How does a binder grip a helical surface where oily aromatic side chains sit beside acids and amides? It must bury the first kind without leaving the second stripped of water and unpaired. This site, on an RNA polymerase sigma factor from Flavobacteriaceae, sets that problem for a nanobody. All structures and binding effects here are computed and would need experimental checking.

Target: MNQMEQEKLFMDWFDKYQGVIIKIARSFTSSADDFDDLYQEIIIQIWKSTVYFRGESSAMTWVYKVAINRATLWKKRESKRLELVKSIDLPLTLLKMDDGYPDHFEYLYEGIRKLNKIDRSLILLVLDEVSHKEISQIMGLSESAVGVRIHRVKKKLLGLIKRD

Starting nanobody: QVQLVESGGGLVQAGGSLRLSCAASGRTYGILSMGWFRQAPGKEREFVAAINYVGGTTYYADSVKGRFTISRDNAKNTVYLQMNSLKPEDTAVYYCAAPNKLSSEMDPSEVHYWGQGTQVTVSS

Backbone model:
Amino acid sequence: MNQMEQEKLFMDWFDKYQGVIIKIARSFTSSADDFDDLYQEIIIQIWKSTVYFRGESSAMTWVYKVAINRATLWKKRESKRLELVKSIDLPLTLLKMDDGYPDHFEYLYEGIRKLNKIDRSLILLVLDEVSHKEISQIMGLSESAVGVRIHRVKKKLLGLIKRD
Amino acid sequence: QVQLVESGGGLVQAGGSLRLSCAASGRTYGILSMGWFRQAPGKEREFVAAINYVGGTTYYADSVKGRFTISRDNAKNTVYLQMNSLKPEDTAVYYCAAPNKLSSEMDPSEVHYWGQGTQVTVSS
Repeated sequence: MNQMEQEKLFMDWFDKYQGVIIKIARSFTSSADDFDDLYQEIIIQIWKSTVYFRGESSAMTWVYKVAINRATLWKKRESKRLELVKSIDLPLTLLKMDDGYPDHFEYLYEGIRKLNKIDRSLILLVLDEVSHKEISQIMGLSESAVGVRIHRVKKKLLGLIKRD
Repeated sequence: QVQLVESGGGLVQAGGSLRLSCAASGRTYGILSMGWFRQAPGKEREFVAAINYVGGTTYYADSVKGRFTISRDNAKNTVYLQMNSLKPEDTAVYYCAAPNKLSSEMDPSEVHYWGQGTQVTVSS
């Protein structure tokens, strides 16, 4: 694939799926600086991935999978960095206290960030109205496992954001 | 939400060199490329150079090829334009630009963010 073909393919994916990329980056980060860093890493990885896409899945499945995998790796590196900072007895809240997204859904994303990686990915796909069939393909889970797990995750998340 | 700030403009003799800088601040996550446009008095803004962030590819207007070099620092928030062998016709206000697209050459209408501009004057 030449560079001009790669640019056209990447821009098609970016135009269609940047909202998904934003949601993934937002769910794995708690500050504006971390969001910007992760988003940029995801974008670069999606660019690099274009040469390996063979159409054996939908482009959305491919982009989502690349984005989730990169975000997971980034989070592992961030956790390792945070463990180092904690060794000098610095409160973890200082590392998370600037969420640069003043958003009326702020408490929703706080709840989403408390979910494990699989549950977080599932709920983000549900928020994008992705079918359970497509979710099973993206996540590598059976459709029955997807359905059961989404039901449980919705209840868990509603409990986390419910206003008593 | 993104602010672009140019620096490095000034007066230089023909044949001389200048290096322009453009620092991007704010929420820069959606910027896929940055570049430079220029506007001479009484003329429309014209494309000068651009660099794409994801591939590192550079693009130049024909009038500046071989004389100007666009580059980006490791922090990826600052773009530079090295201008060599300057001519009086390079005299213009130079604007940093952040378009929404990867492009080999950009129309001003495709630019989402503009800087305030920096004056470059090349005397004979």

Numbering is sequential along each chain, and residues are the nanobody's unless marked as the target's. Each design mutates the parent sequence, the best so far.

## Design 1

Problem: L32 touches target F14, V54 meets target F10 and W47, and Y59 hydrogen-bonds to target E7. How does L32V/V54G/Y59W compare with the starting sequence on predicted binding?

Solution: It falls behind, with no reliable pose. Shrinking two nonpolar side chains and removing a hydroxyl may all contribute.

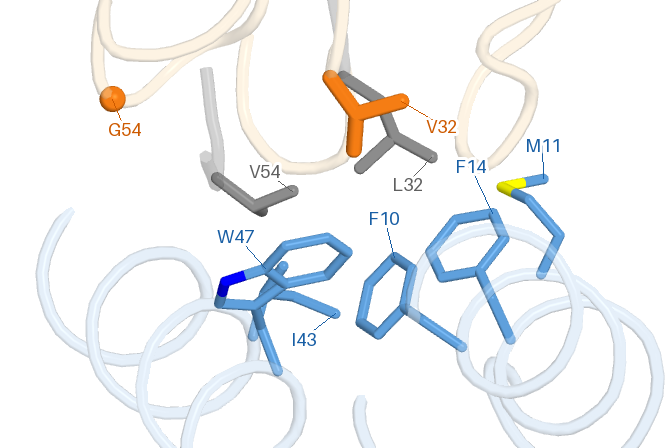
L32V/V54G overlaid on the parent pose near target F10, M11, F14 and W47, with old side chains gray, new ones orange and target residues blue. In every panel, a dashed line is a polar contact in that particular model; a bond that most other predictions lack is treated as absent in the text.

## Design 2

Problem: V54 touches target F10 and W47, K101 grazes target M11, and S103 has no consistent partner. Predict how V54L/K101R/S103P affects complex formation.

Solution: It is predicted to be strongly favoured, and this becomes the parent sequence. L54 adds target I43 and I44 to its partners, R101 lies against target M11 and forms a salt bridge with target D15, and P103 brushes target E7. Elsewhere, Y29 gains target Q40, L102 gains target E7 and W47, and R27 loses target A32. Leucine's longer reach and the new charge pair probably help, though no mutation is isolated.

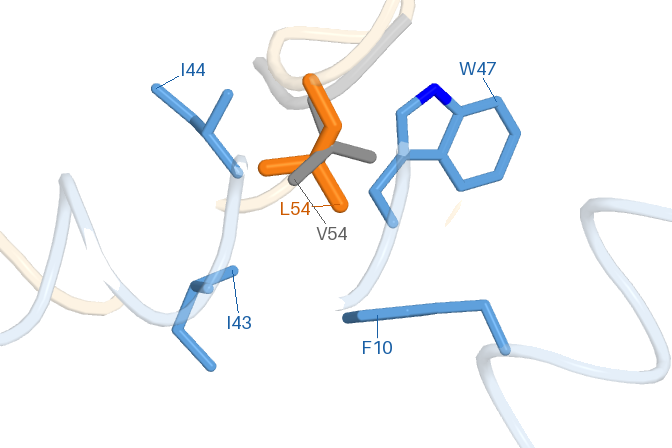
V54L with target F10, I43, I44 and W47.

## Design 3

Problem: R27 pairs with target D36, L102 contacts target E7, F10, M11 and W47, and P103 grazes target E7. Does R27M/L102N/P103H tighten or loosen the modelled complex?

Solution: It loosens it greatly, leaving no dependable pose. Methionine cannot form the salt bridge, and polar asparagine probably suits the oily patch poorly.

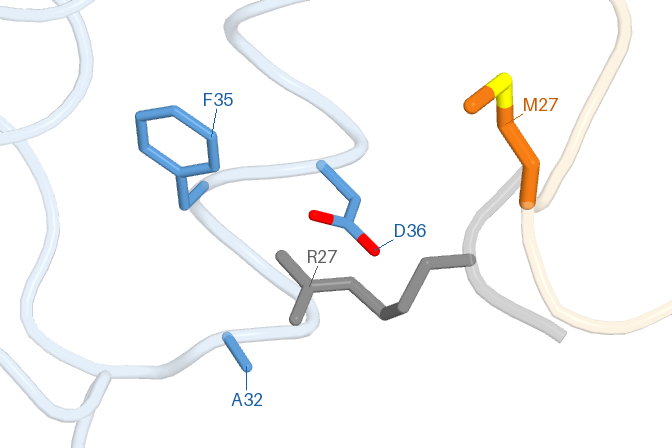
R27M overlaid on the parent pose near target A32, F35 and D36.

## Design 4

Problem: R27 forms its salt bridge with target D36, while S104 makes a backbone hydrogen bond to target E7. How does R27N/S104G stack up against the parent sequence?

Solution: It is far behind on predicted binding, and its placement is uncertain. Asparagine lacks arginine's charge and reach, and glycine may make CDR3 too flexible.

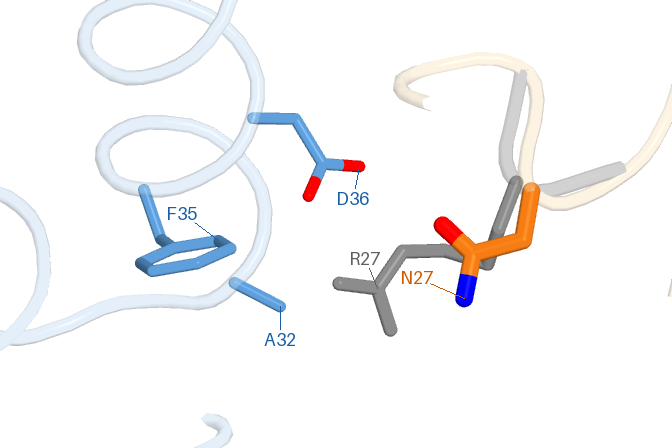
R27N overlaid on the parent pose near target A32, F35 and D36.

## Design 5

Problem: T57 hydrogen-bonds to target Q3, R101 pairs with target D15, and L102 rests on target E7, F10, M11 and W47. Predict the effect of T57D/R101K/L102I on complex formation.

Solution: It is predicted to be strongly disfavoured, with no trustworthy contacts. Aspartate may be repelled by this acidic site, and the two conservative swaps may preserve chemistry while spoiling fit.

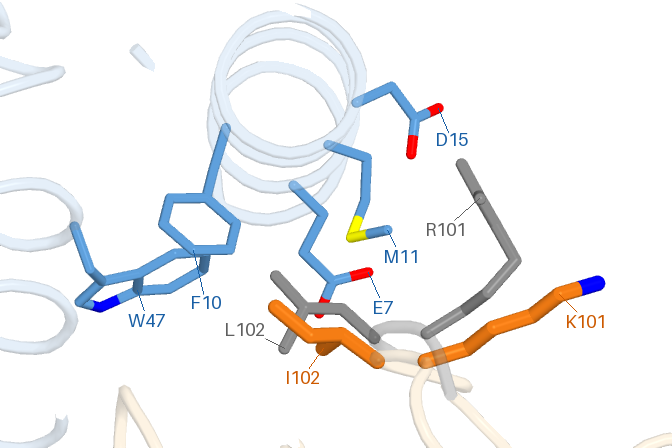
R101K/L102I with target E7, F10, M11, D15 and W47.

## Design 6

Problem: T57 and S104 lie against target Q3 and E7 respectively, each making a hydrogen bond. In the model, does T57K/S104I tighten or loosen the complex?

Solution: It loosens it sharply, and no clear pose emerges. Larger side chains may crowd these close polar contacts.

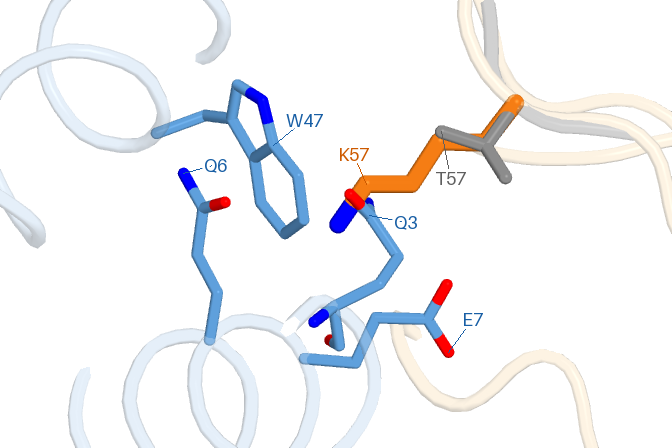
T57K overlaid on the parent pose near target Q3, Q6, E7 and W47.

## Design 7

Problem: T57 touches and hydrogen-bonds to target Q3, while E110 has no lasting target contact. Where does T57S/E110T stand against the parent sequence?

Solution: It is ahead on predicted binding and becomes the parent sequence. S57 keeps both interactions with target Q3, and T110 still lacks a partner, so these contacts do not explain the gain. Removing a negative charge might ease approach to an acidic site.

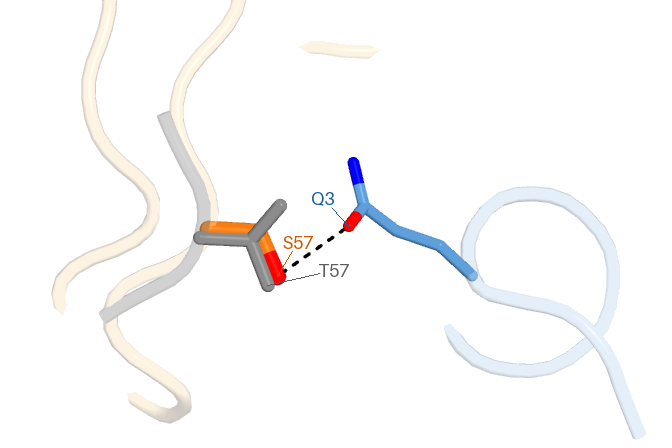
T57S with target Q3.

## Design 8

Problem: Y29 lies across target F35, D36, Y39 and Q40. S104 now touches target M4 and hydrogen-bonds twice to target E7. Predict how Y29L/S104E affects complex formation.

Solution: It is predicted to be heavily disfavoured, with the pose unresolved. Leucine lacks the ring's broad face, and glutamate probably repels target E7.

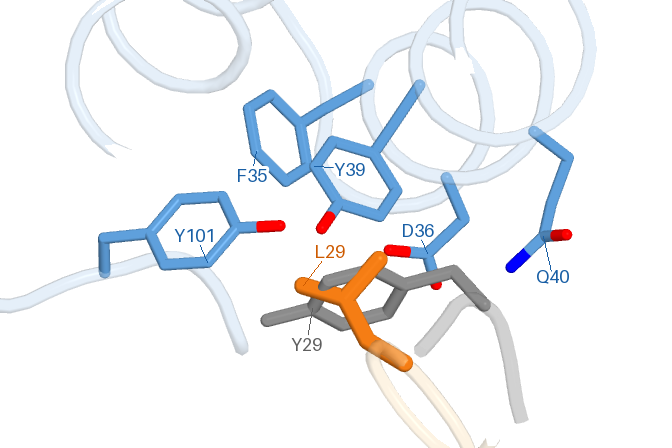
Y29L with target F35, D36, Y39 and Q40.

## Design 9

Problem: L32 covers target F10, M11 and F14, and L54 covers target F10, I43, I44 and W47. Does L32K/L54R tighten or loosen the computed complex?

Solution: It loosens it greatly, giving no reliable arrangement. The likely cost is pulling two charges out of water onto a nonpolar surface.

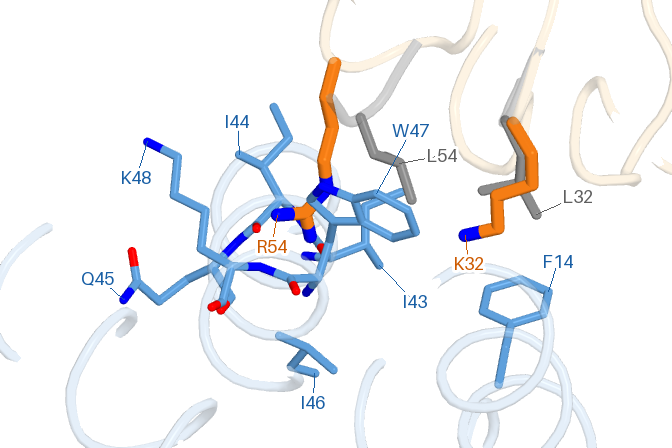
L32K/L54R overlaid on the parent pose near target F14, I43, I44 and W47.

## Design 10

Problem: Y29 contacts target F35, D36, Y39 and Q40, G30 skims target Y39, and S104 engages target M4 and E7. How does Y29F/G30L/S104M compare with the parent sequence?

Solution: Its predicted binding is far behind. F29 loses target Q40, L30 finds no steady partner, and M104 merely rests on target E7. R27 also loses packing with target D36, and L32 with target F10. The missing hydrogen bonds at 104 and hydroxyl at 29 are plausible causes.

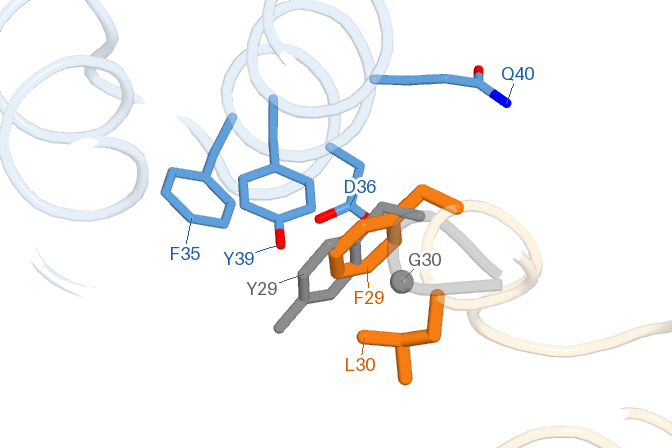
Y29F/G30L with target F35, D36, Y39 and Q40.

## Design 11

Problem: Y29 sits against target F35 and Y39, while L54 and L102 share target F10 and W47. Predict the effect of Y29L/L54Y/L102F on complex formation.

Solution: It is predicted to be strongly disfavoured, without a settled pose. Rigid rings may overfill the space the leucines share, while position 29 gives up its aromatic surface.

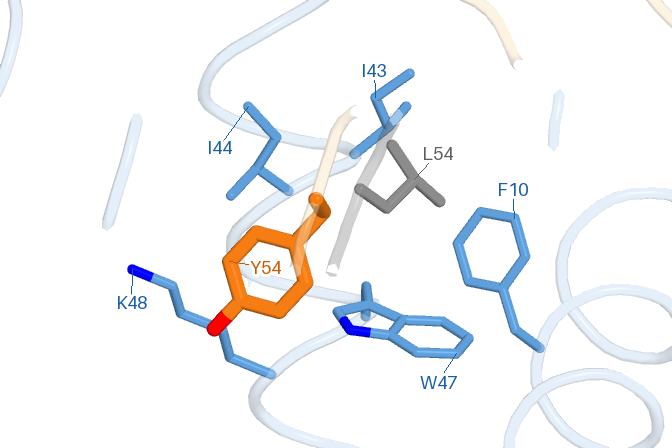
L54Y overlaid on the parent pose near target F10, I43, I44 and W47.

## Design 12

Problem: G55 lightly touches target W47, and P103 grazes target E7. Does G55D/P103K tighten or loosen the modelled complex?

Solution: It loosens it markedly, and the new contacts are uncertain. The old ones seem too slight to explain this, so glycine and proline may matter for loop shape.

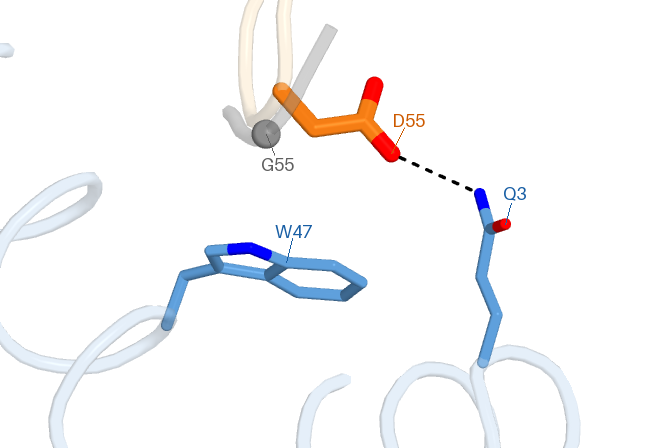
G55D with target Q3 and W47.

## Design 13

Problem: Y29 spans target F35, D36, Y39 and Q40, G30 brushes target Y39, and S104 bonds twice to target E7. How does Y29W/G30N/S104V stack up against the parent sequence?

Solution: It is behind on predicted binding. W29 trades target Q40 for I22, N30 still brushes target Y39, and L32 loses target F10. V104 touches target M4 and E7 but keeps only the backbone hydrogen bond. The larger ring apparently does not repay these losses.

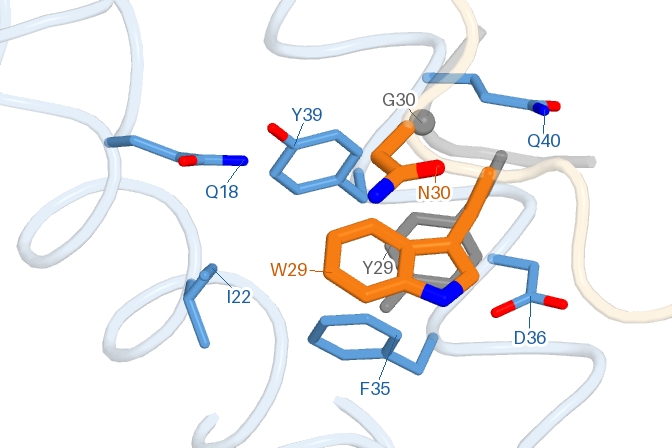
Y29W/G30N with target I22, F35, D36, Y39 and Q40.

## Design 14

Problem: R27 pairs with target D36, N52 hydrogen-bonds to target E7 and touches target W47, and S57 bonds to target Q3. Predict how R27L/N52H/S57W affects complex formation.

Solution: It is predicted to be heavily disfavoured, with no convincing pose. Leucine forfeits the salt bridge, and two new rings may disrupt CDR2's hydrogen bonds.

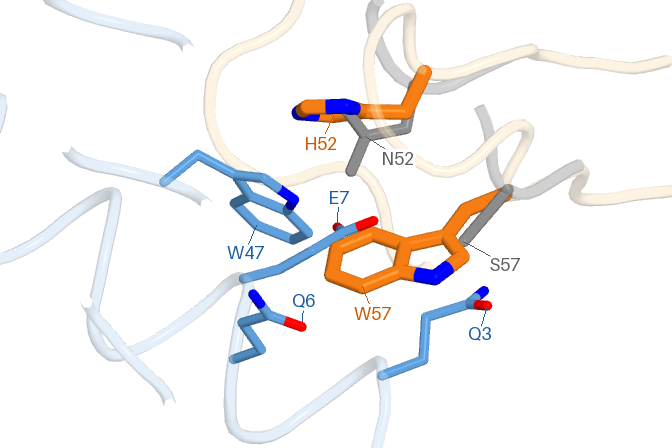
N52H/S57W overlaid on the parent pose near target Q3, Q6, E7 and W47.

## Design 15

Problem: Y29 leans on target D36 and its neighbours, L54 reaches target I43 and I44, and G55 skims target W47. In the model, does Y29E/L54V/G55V tighten or loosen the complex?

Solution: It loosens it greatly, leaving the geometry in doubt. Glutamate probably repels target D36, while valine may be too short at 54 and too restrictive at 55.

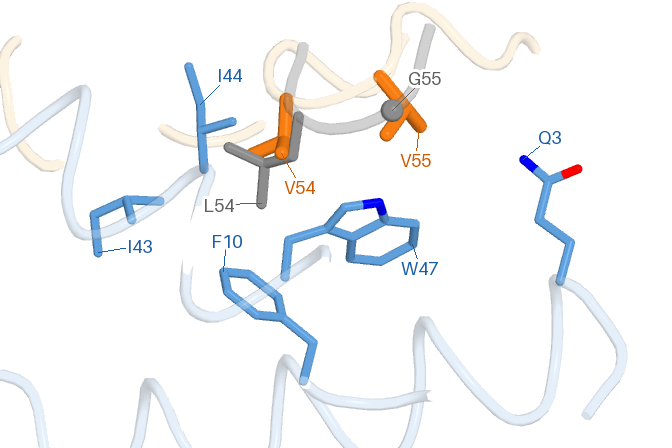
L54V/G55V with target Q3, F10, I43, I44 and W47.

## Design 16

Problem: Y29 covers target F35, D36, Y39 and Q40, Y59 hydrogen-bonds to target Q3 and E7, and S104 also bonds to target E7. Where does Y29L/Y59D/S104R stand against the parent sequence?

Solution: It is far behind on predicted binding and cannot be placed reliably. Losing two rings, putting an acid near target E7 and crowding position 104 could each contribute.

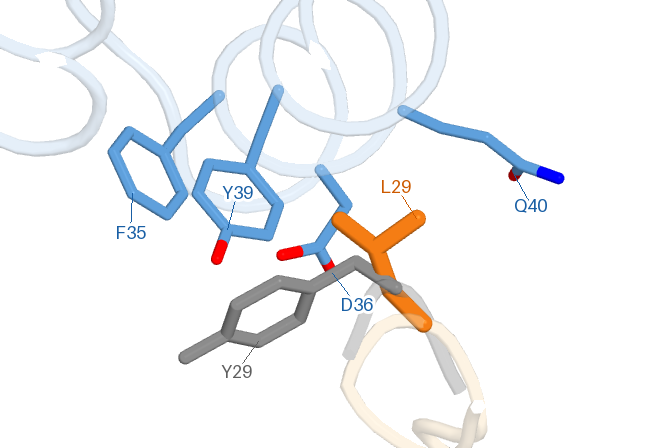
Y29L with target F35, D36, Y39 and Q40.

## What the predictions favour

Design 7 is best overall, carrying V54L/T57S/K101R/S103P/E110T. It is predicted to bind far better than the starting nanobody, with moderate confidence in its interface.

Final nanobody: QVQLVESGGGLVQAGGSLRLSCAASGRTYGILSMGWFRQAPGKEREFVAAINYLGGSTYYADSVKGRFTISRDNAKNTVYLQMNSLKPEDTAVYYCAAPNRLPSEMDPSTVHYWGQGTQVTVSS

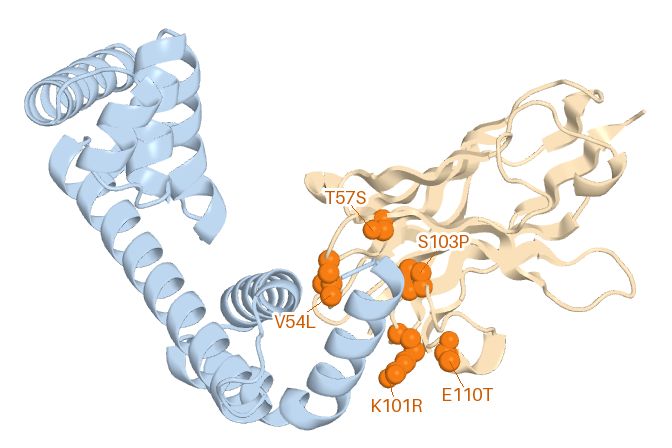
The final complex, with the target pale blue, the nanobody pale orange and mutated side chains as orange spheres.

The predictions favour a core of leucines at 32, 54 and 102, together covering target F10, M11, F14, I43, I44 and W47. Arginines at 27 and 101 pair with target D36 and D15, and tyrosine at 29 spreads over target F35, D36, Y39 and Q40. Target Q3 and E7 call for hydrogen-bonding partners, supplied by N52, S57, Y59 and S104.

They disfavour charges or bulky rings in the leucine core, acids near the target's acids, large residues at 57 and 104, and replacing R27 or Y29. Because every design combines mutations, each preference for a single position remains an inference.